The target is a bacterial methylated-DNA-[protein]-cysteine S-methyltransferase DNA binding domain-containing protein.

Target sequence: MSPLRTALYNTIRLIPRGKVATYGILAKHFHTSPRAIASMLAANTLLDTYPCYRIIHTDGRIGGYREWTEEKIRRLYADGIKTVWGKIDLWKHEFTKF

Starting nanobody, numbered sequentially along the chain: EVQLVESGGGLVQPGGSLRLSCTTSTSLLRFNTVGWYRQAPGKQRELVASISRGGRAHYADSMKGRFTISRDNARNTVFLEMNNLTTEDTAVYYCNALSIGPGLDVNAYWGQGTQVTVSS

A model of the two together, with the target as the first chain:
């Protein structure tokens, strides 16, 4: 695992249950693009250790491919996070203290 | 009215195995995902495993390799096969089904739970 990917994975561990972060804020933190963040998170196989399902789009959309979107929703539901009209309320759930 | 009934819990020695069943009162195909949660005394309820309508399974990292989730659509039943059990697996295990609407709104259904106790 690259040093950048290792740093990213350890950074998302800071996001507590019931909170989410955006691809945009992580991209800013690591001086890279949201697309690069998404690509590195897609390689994750340890979802409890590295909760990449807590990373969503800046507009509150869940993101991901069809089956991954449903699994993401299920894990966010387990965290106590609900969607309204396909979006998560970032006012309520956003975590920015990286 | 949707009902989920868990069975197969019980007392087992460390290193042992159990198979849990969750039978639904309606077609499993109505649900986008069905899964197992567990809650040990004094702990938060945690996801153990889930399985999608298409049969894709996901596991909590600590259960990877020890637990297997599967579904039988003809019997409206989801199974959790648990192997190499330890005392840390002692908990009430709950079946949960999610129906996810076009707007990604979630309707959730819970069973009453089945006790699993791992003790020598």
């Amino acid at each position: 695992m690259s040093p950048l990917r290792t740093a990213l994975y350890n950074t998302i561990r800071l996001i507590p249950r019931g909170k989410v972060a955006t691809y945009g804020i992580l991209a800013k933190h690591f001086h890279t693009s949201p697309r690069a963040i998404a690509s590195m998170l897609a390689a994750n196989t340890l979802l409890d250790t590295y909760p990449c399902y807590r990373i969503i789009h800046t507009d509150g959309r869940i993101g991901g491919y069809r089956e991954w979107t449903e699994e993401k929703i299920r894990r966010l539901y387990a965290d106590g996070i609900k969607t309204v009209w396909g979006k998560i309320d970032l006012w309520k759930h956003e975590f920015t203290k990286f | 009215e949707v009902q989920l009934v868990e069975s197969g819990g019980g007392l087992v020695q460390p290193g042992g195995s159990l198979r849990l069943s969750c039978t639904t009162s309606t077609s499993l195909l109505r649900f986008n995902t069905v899964g197992w949660y567990r809650q040990a005394p004094g702990k938060q309820r945690e996801l153990v495993a889930s399985i999608s309508r298409g049969g894709r399974a996901h596991y909590a990292d600590s259960m990877k390799g020890r637990f297997t989730i599967s579904r039988d659509n003809a019997r409206n039943t989801v199974f959790l096969e648990m192997n190499n059990l330890t005392t840390e697996d002692t908990a009430v295990y709950y079946c949960n089904a999610l129906s996810i609407g076009p707007g990604l709104d979630v309707n959730a259904y819970w069973g009453q739970g089945t006790q699993v106790t791992v003790s020598s």

All structures and binding effects described here were computed, and however plausible they seem, none was measured.

## Step 1: N32S/L98T

The binder's N32, in CDR1, lay against target E70 and hydrogen-bonded to it, while its L98, in CDR3, rested on target R74 and Y77. Adding N32S/L98T was predicted to weaken binding, so the starting sequence remained the working design. The variant could not be placed reliably on the target. Both side chains became shorter and may have fallen short of their partners, but their effects could not be separated.

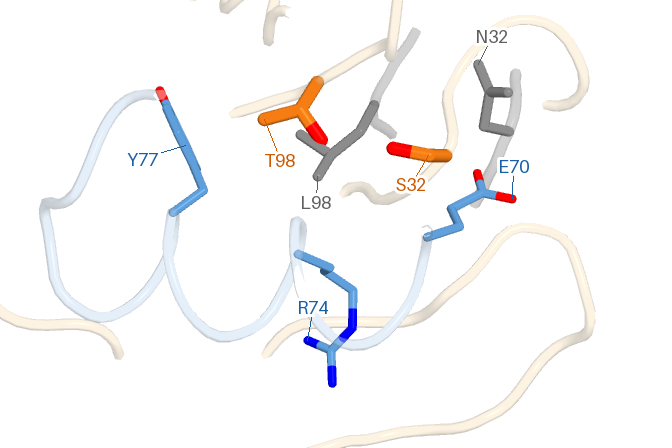
The N32S/L98T sites with target E70, R74 and Y77, with old side chains in gray, new ones in orange and target residues in blue. Here and below, any dashes link polar atoms that lie close in one sampled model; a bond that most other predictions lack is treated as absent in the text.

## Step 2: L98M

This step changed only the binder's L98, the leucine against target R74 and Y77. The L98M variant was expected to be about as able to bind as the working design, and it was not kept. Methionine touched the same residues, suggesting that a flexible nonpolar side chain of similar size could stand in for leucine.

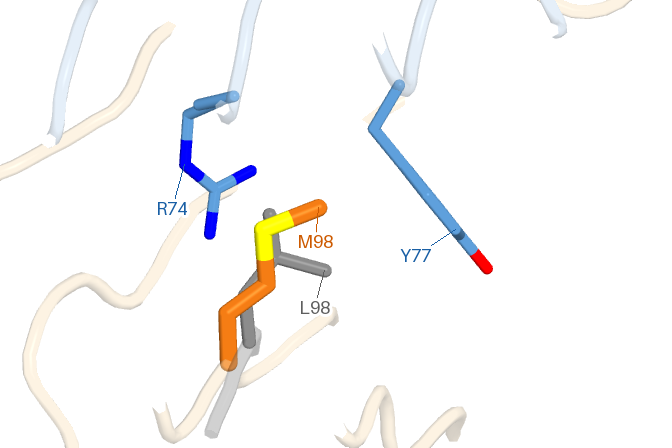
L98M with target R74 and Y77.

## Step 3: T33S

The binder's T33, in CDR1, sat against target R74, and T33S removed its methyl group. When the mutation was modeled, the complex was essentially unaffected, and threonine stayed. Serine only grazed R74, while binder D105 gained a hydrogen bond to the backbone of target W85. The lost contact may have mattered little in this design, or the gain may have offset it.

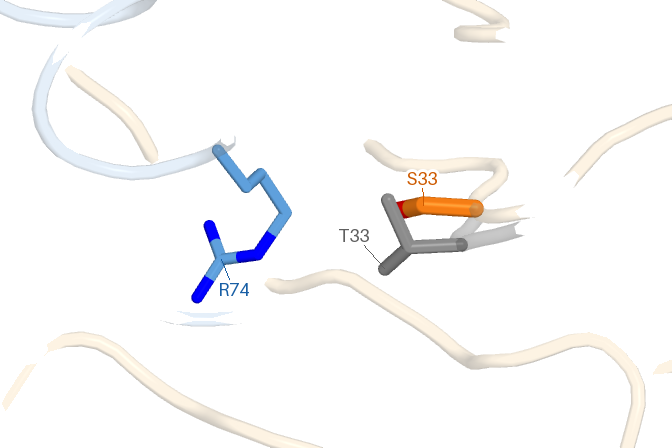
T33S with target R74.

## Step 4: T33N

The same binder threonine beside target R74 was replaced with asparagine, which carries a polar amide. Predicted binding with T33N held about level, and the working design was unchanged. Asparagine kept the contact with R74, and binder H58 gained a hydrogen bond to target R75. At this stage, the position seemed to accept various small, uncharged polar residues.

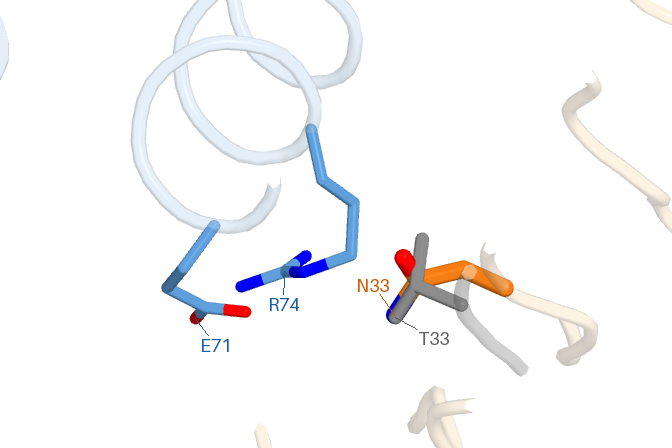
T33N with target E71 and R74.

## Step 5: A108F

The binder's A108, in CDR3, touched target Y77 with only a methyl side chain. Once A108F was introduced, the binder was predicted to hold the target far more tightly, and this became the working design.

Phenylalanine reached both Y77 and R74 on the target. The surrounding CDR3 contacts shifted: binder V106 gained target I73, binder I100 and L104 lost it, and binder L98 left target Y77. The ring probably covered the tyrosine and the nearby helical surface much more fully than alanine could.

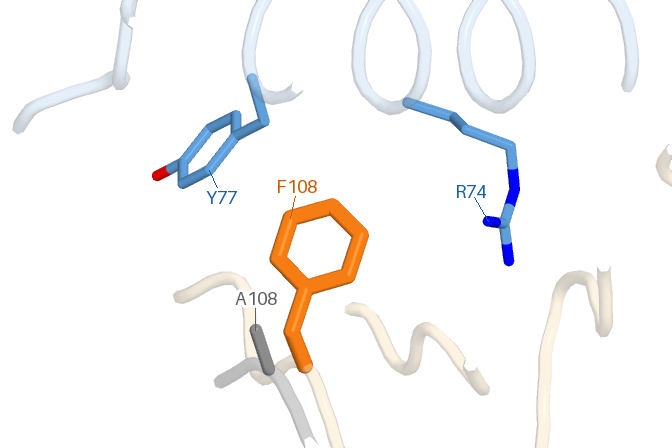
A108F with target R74 and Y77.

## Step 6: L98Q

The binder's L98 now lay against target I73 and R74, and L98Q put a polar amide in its place. Adding this mutation was expected to make binding much weaker, so leucine was retained. No dependable bound structure emerged. Glutamine is close in size to the tolerated methionine, so polarity was the likelier problem: an amide pressed against isoleucine would give up water without gaining a hydrogen-bond partner.

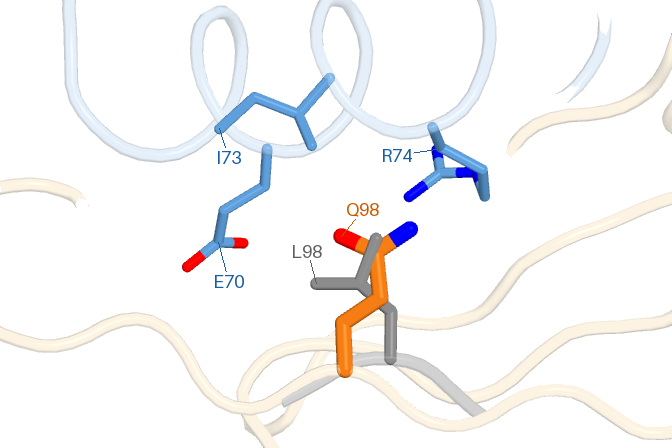
L98Q with target E70, I73 and R74.

## Step 7: N96R/L98F

In the binder's CDR3, N96 hydrogen-bonded to target R74, and L98 touched target I73 and R74. The N96R/L98F variant was predicted to be far less able to bind and was discarded. Its position on the target was uncertain. Arginine would have brought a positive charge close to R74, and phenylalanine might have crowded the helix, but either could have been responsible.

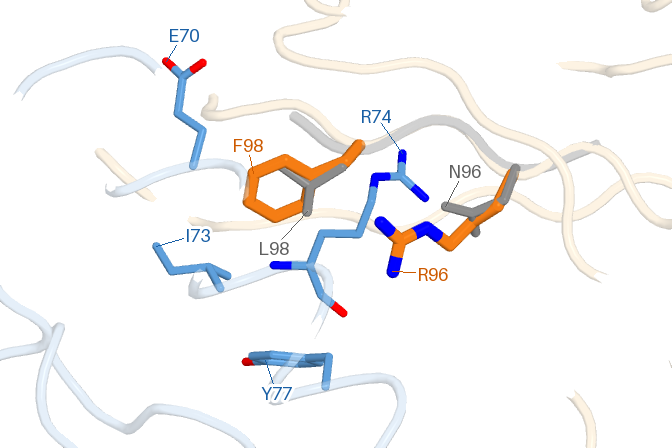
N96R/L98F laid onto the earlier design's pose, with target E70, I73, R74 and Y77.

## Step 8: N96Q/L98W

The same binder residues, N96 bonded to target R74 and L98 against target I73 and R74, became glutamine and tryptophan. When N96Q/L98W was modeled, the complex was strongly destabilized, and the working design stood. Again no trustworthy arrangement was found. This pair added bulk without charge, so crowding around R74 could explain both this step and the previous one, though neither isolated a position.

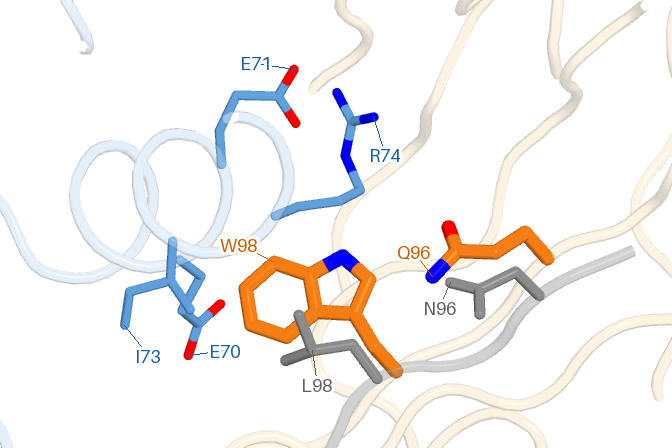
N96Q/L98W with target E70, E71, I73 and R74.

## Step 9: S50D/L104T

The binder's S50, in CDR2, hydrogen-bonded to target E71 and touched R74, while its L104, in CDR3, rested on target G86 in a loop. Predicted binding with S50D/L104T worsened sharply, and neither mutation was kept. The model gave no convincing complex. Aspartate would have placed a negative charge beside E71, a plausible source of repulsion, although a cost from threonine could not be excluded.

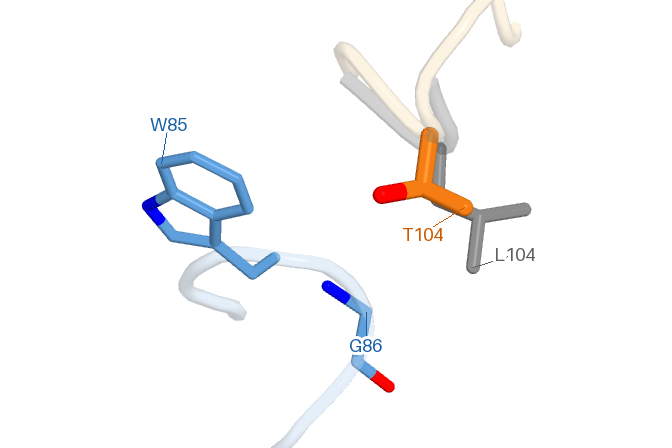
L104T laid onto the earlier design's pose, with target W85 and G86.

## Step 10: S50G

S50G removed the binder serine's side chain, which had bonded to target E71 and touched R74. With glycine in place, the binder was expected to bind more tightly, and the variant became the working design.

Glycine itself hardly met R74, but its neighbors rearranged. Binder T33 exchanged its hydrogen bonds with target R74 for side-by-side contact and bonded to target E70 instead. Binder Y37 gained a hydrogen bond to the backbone of R74, while binder R56 lost a salt bridge with target E67. The extra room may have let R74 settle differently, though these mixed changes offered no clear explanation.

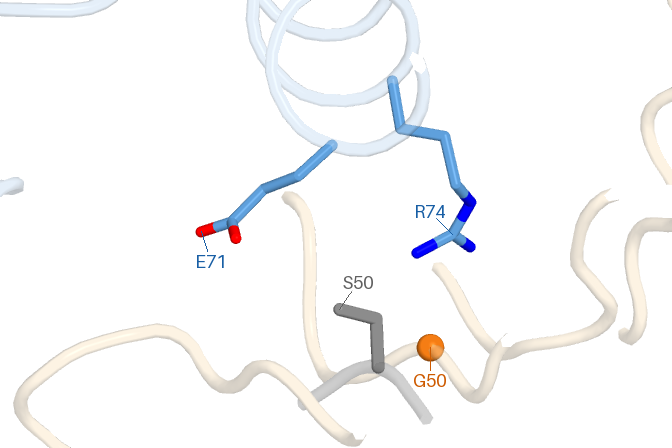
S50G with target E71 and R74.

## Step 11: H58F

The binder's H58, in CDR2, lay against target E71 and hydrogen-bonded to R74. Adding H58F was predicted to make binding weaker, so histidine stayed.

Phenylalanine touched both target residues but could not supply the hydrogen bond. Target R74 also lost its contact with binder L47 and its bond to the backbone of binder A49, while binder T33 switched its hydrogen bonding from target E70 back to R74. With glycine at binder position 50, histidine may have been helping to hold R74 in place.

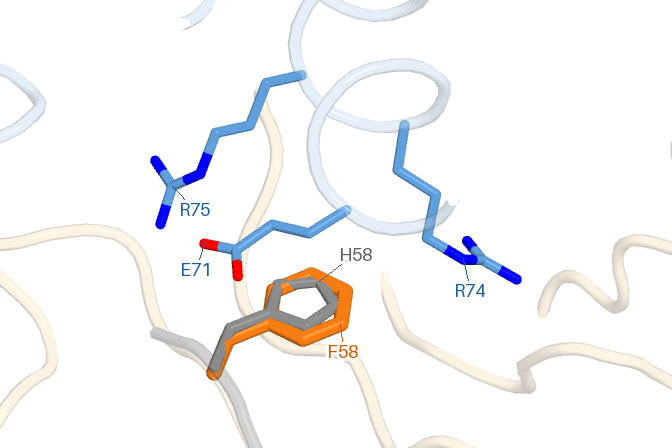
H58F with target E71, R74 and R75.

## Step 12: T33S

T33S was tried again, now that the binder's T33 hydrogen-bonded to target E70 and rested on R74. The variant was predicted to be less able to bind, and it was set aside.

Serine touched E70 and hydrogen-bonded to R74, and binder N96 and L98 also gained contacts with R74. However, binder N32 lost its bond to target E70, and framework residues Y37 and Q44 lost touch with target A78 and R17, respectively. Since the same mutation had been neutral in step 3, its cost probably depended on the surrounding residues.

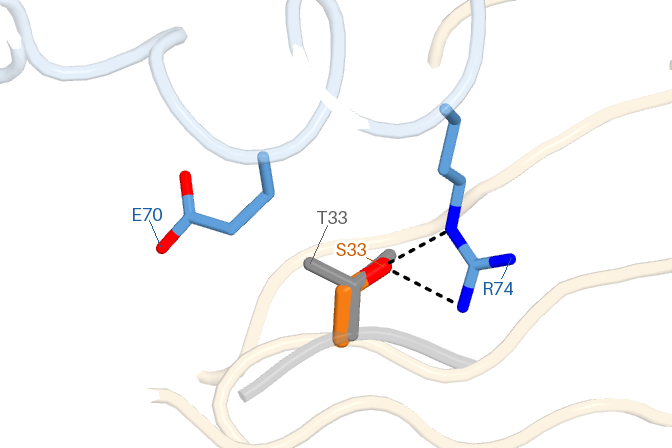
T33S with target E70 and R74.

## Step 13: G54R/L98M

The binder's G54, in CDR2, only brushed target E67, and its L98 now contacted just target I73. When G54R/L98M was modeled, the complex was stabilized, and both mutations entered the working design.

Arginine formed a salt bridge with E67, although it also approached the positively charged target R66. Methionine spread across target E70, I73 and R74. Elsewhere, binder L104 gained contact and a backbone hydrogen bond with target G86, and binder S52 lost its bond to target E67. Either the charge pairing or the broader methionine contact could have helped. L98M had been neutral in step 2, but in a different design, so arginine could not be given sole credit.

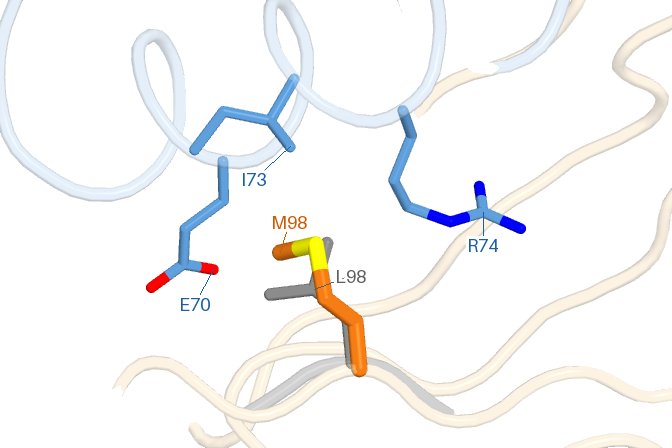
L98M with target E70, I73 and R74.

## Step 14: T33D

T33D placed a negative charge where the binder's threonine bonded to target E70 and touched R74. Computed binding worsened greatly, and threonine was retained.

Aspartate made a salt bridge with R74 but also sat against the like-charged E70, and neighboring binder N32 lost its contact and hydrogen bond with that glutamate. Repulsion probably outweighed both the salt bridge and the new bonds from binder Y37 and N96 to R74. This fitted the milder effects of uncharged serine and asparagine here.

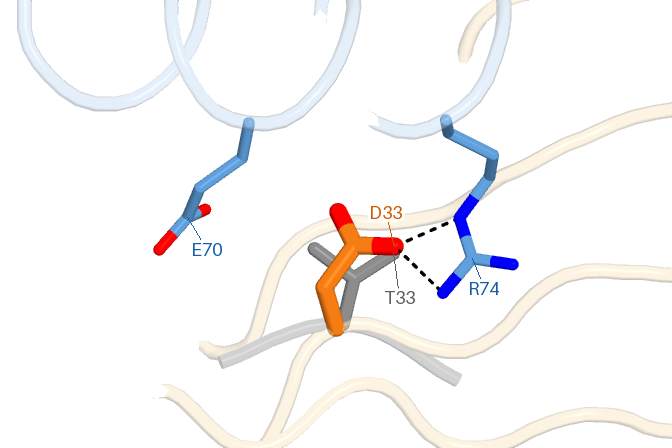
T33D with target E70 and R74.

## Step 15: D105E

The binder's D105, in CDR3, rested against target W85. Once D105E was introduced, the binder was expected to bind about as before, and the mutation was not carried forward. Glutamate kept the same contact and the same charge, so its extra length apparently reached nothing useful.

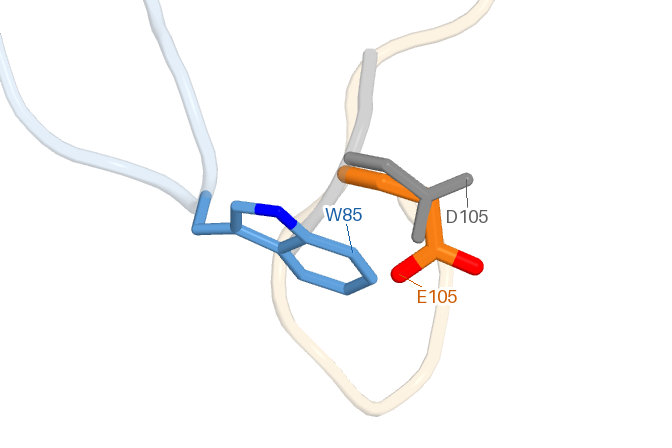
D105E with target W85.

## Step 16: M98K

The binder's M98 spanned target E70, I73 and R74, and M98K substituted a similarly long side chain with a positive tip. Adding it was predicted to weaken binding severely, so methionine stayed. The variant had no reliably modeled position on the target. Although lysine might have paired with E70, its charge would also have lain near I73 and R74. As with glutamine, the site appeared to disfavor a polar end group.

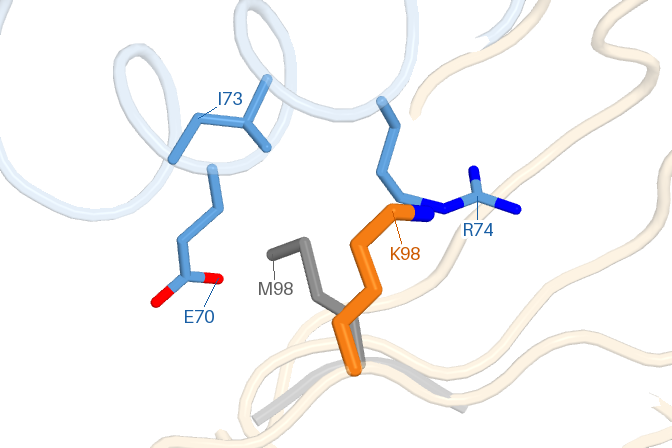
M98K laid onto the earlier design's pose, with target E70, I73 and R74.

## Step 17: L104N

The binder's L104 lay against target G86, and their backbones were hydrogen-bonded. The L104N variant was thought to leave binding roughly unchanged, and leucine was kept. Asparagine lost the close fit but preserved the backbone bond, while binder R45 gained a hydrogen bond to target Y77. The side chain therefore seemed to matter little, which made S50D the likelier cause in step 9, without proving it.

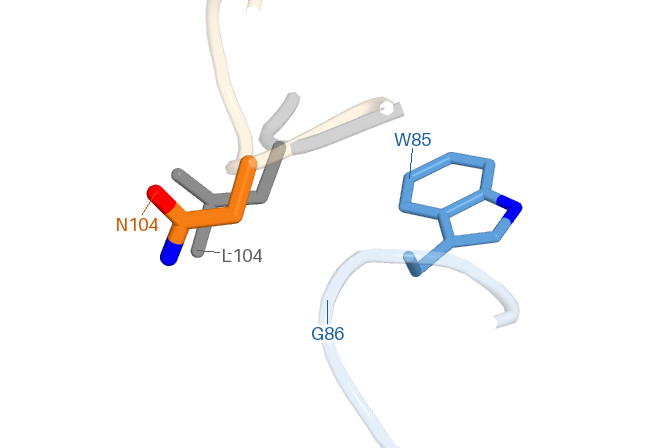
L104N with target W85 and G86.

## Step 18: G50S/H58F

The binder's G50 made only glancing contact with target R74, while its H58 touched target E71 and hydrogen-bonded to R74. When G50S/H58F was modeled, the complex was stabilized, and the pair joined the working design.

The restored serine bonded to E71, and phenylalanine lay against target W68 and E71. Binder T33 moved its hydrogen bonding from target E70 to R74, and binder Y37 traded its bond to the backbone of R74 for one to the side chain.

Earlier, removing the serine had been favorable and H58F alone unfavorable, so the positions appeared to be coupled. Serine may have satisfied E71 while the ring settled against W68. However, G54R/L98M had been added in the meantime and could also have altered these preferences.

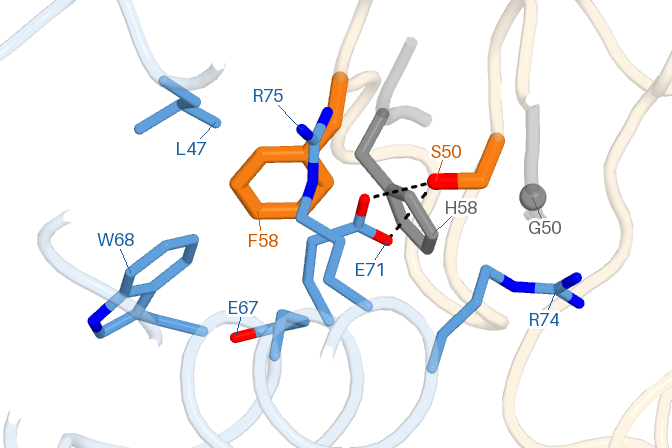
G50S/H58F with target L47, E67, W68, E71, R74 and R75.

## Step 19: G35L

The binder's G35, in CDR1, was only just in contact with target R74, and G35L added a branched side chain there. Predicted binding deteriorated sharply, and glycine was retained. No credible bound arrangement was obtained. Leucine may have filled space that R74 needed, or disturbed the nanobody's own packing.

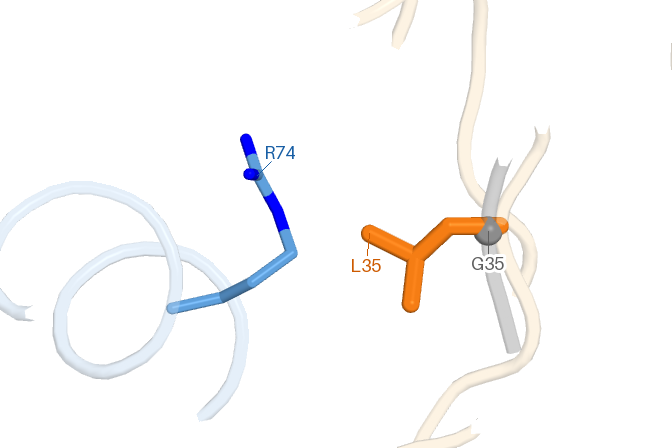
G35L with target R74.

## The resulting design and the target's preferences

The best design was the one from step 18, predicted to bind far better than the start and with a confidently modeled interface. It carried G54R, H58F, L98M and A108F, with position 50 back to serine.

Final sequence: EVQLVESGGGLVQPGGSLRLSCTTSTSLLRFNTVGWYRQAPGKQRELVASISRRGRAFYADSMKGRFTISRDNARNTVFLEMNNLTTEDTAVYYCNAMSIGPGLDVNFYWGQGTQVTVSS

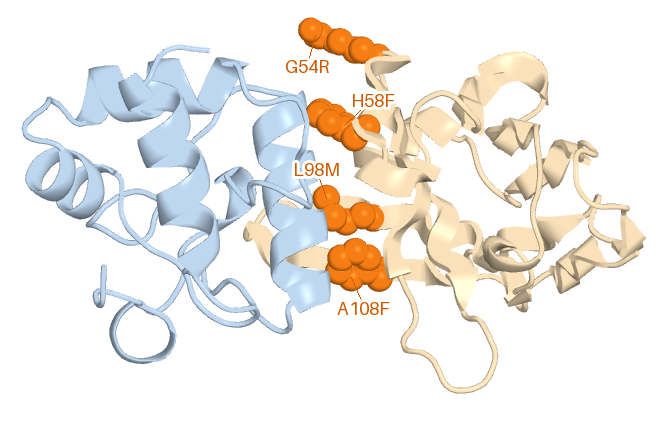
The whole final complex, with the target in pale blue, the binder in pale orange and side chains that differ from the start as orange spheres.

The predictions favored a binder centered on the target's helical surface from E67 to Y77, with nonpolar cover for I73 and Y77. Phenylalanine at binder position 108, against target Y77, gave the largest predicted gain, and binder V106 touched both I73 and Y77. Position 98 suited leucine or methionine. Glutamine and lysine were strongly disfavored there, while threonine and aromatic residues fared poorly but were tested only alongside other mutations.

Target R74 appeared to need room and uncharged hydrogen-bond partners, supplied by binder T33, Y37 and N96, with glycine kept at position 35. Target E70 and E71 were met by binder N32 and S50. Binder F58 against target W68 was favored only in the design that also had S50, R54 and M98. The salt bridge from binder R54 to target E67 was absent from the final model, so its value remained uncertain.

At the edges, binder L47 and Y59 engaged target R75, and binder D61 and K64 bonded to the target loop from T45 to T49, though none was mutated. Binder positions 104 and 105, beside target W85 and G86, tolerated asparagine and glutamate, respectively. Overall, the predictions favored avoiding acidic side chains next to target E70 and probably E71, polar groups at binder position 98, and added bulk at binder position 35 or at 96 and 98 together.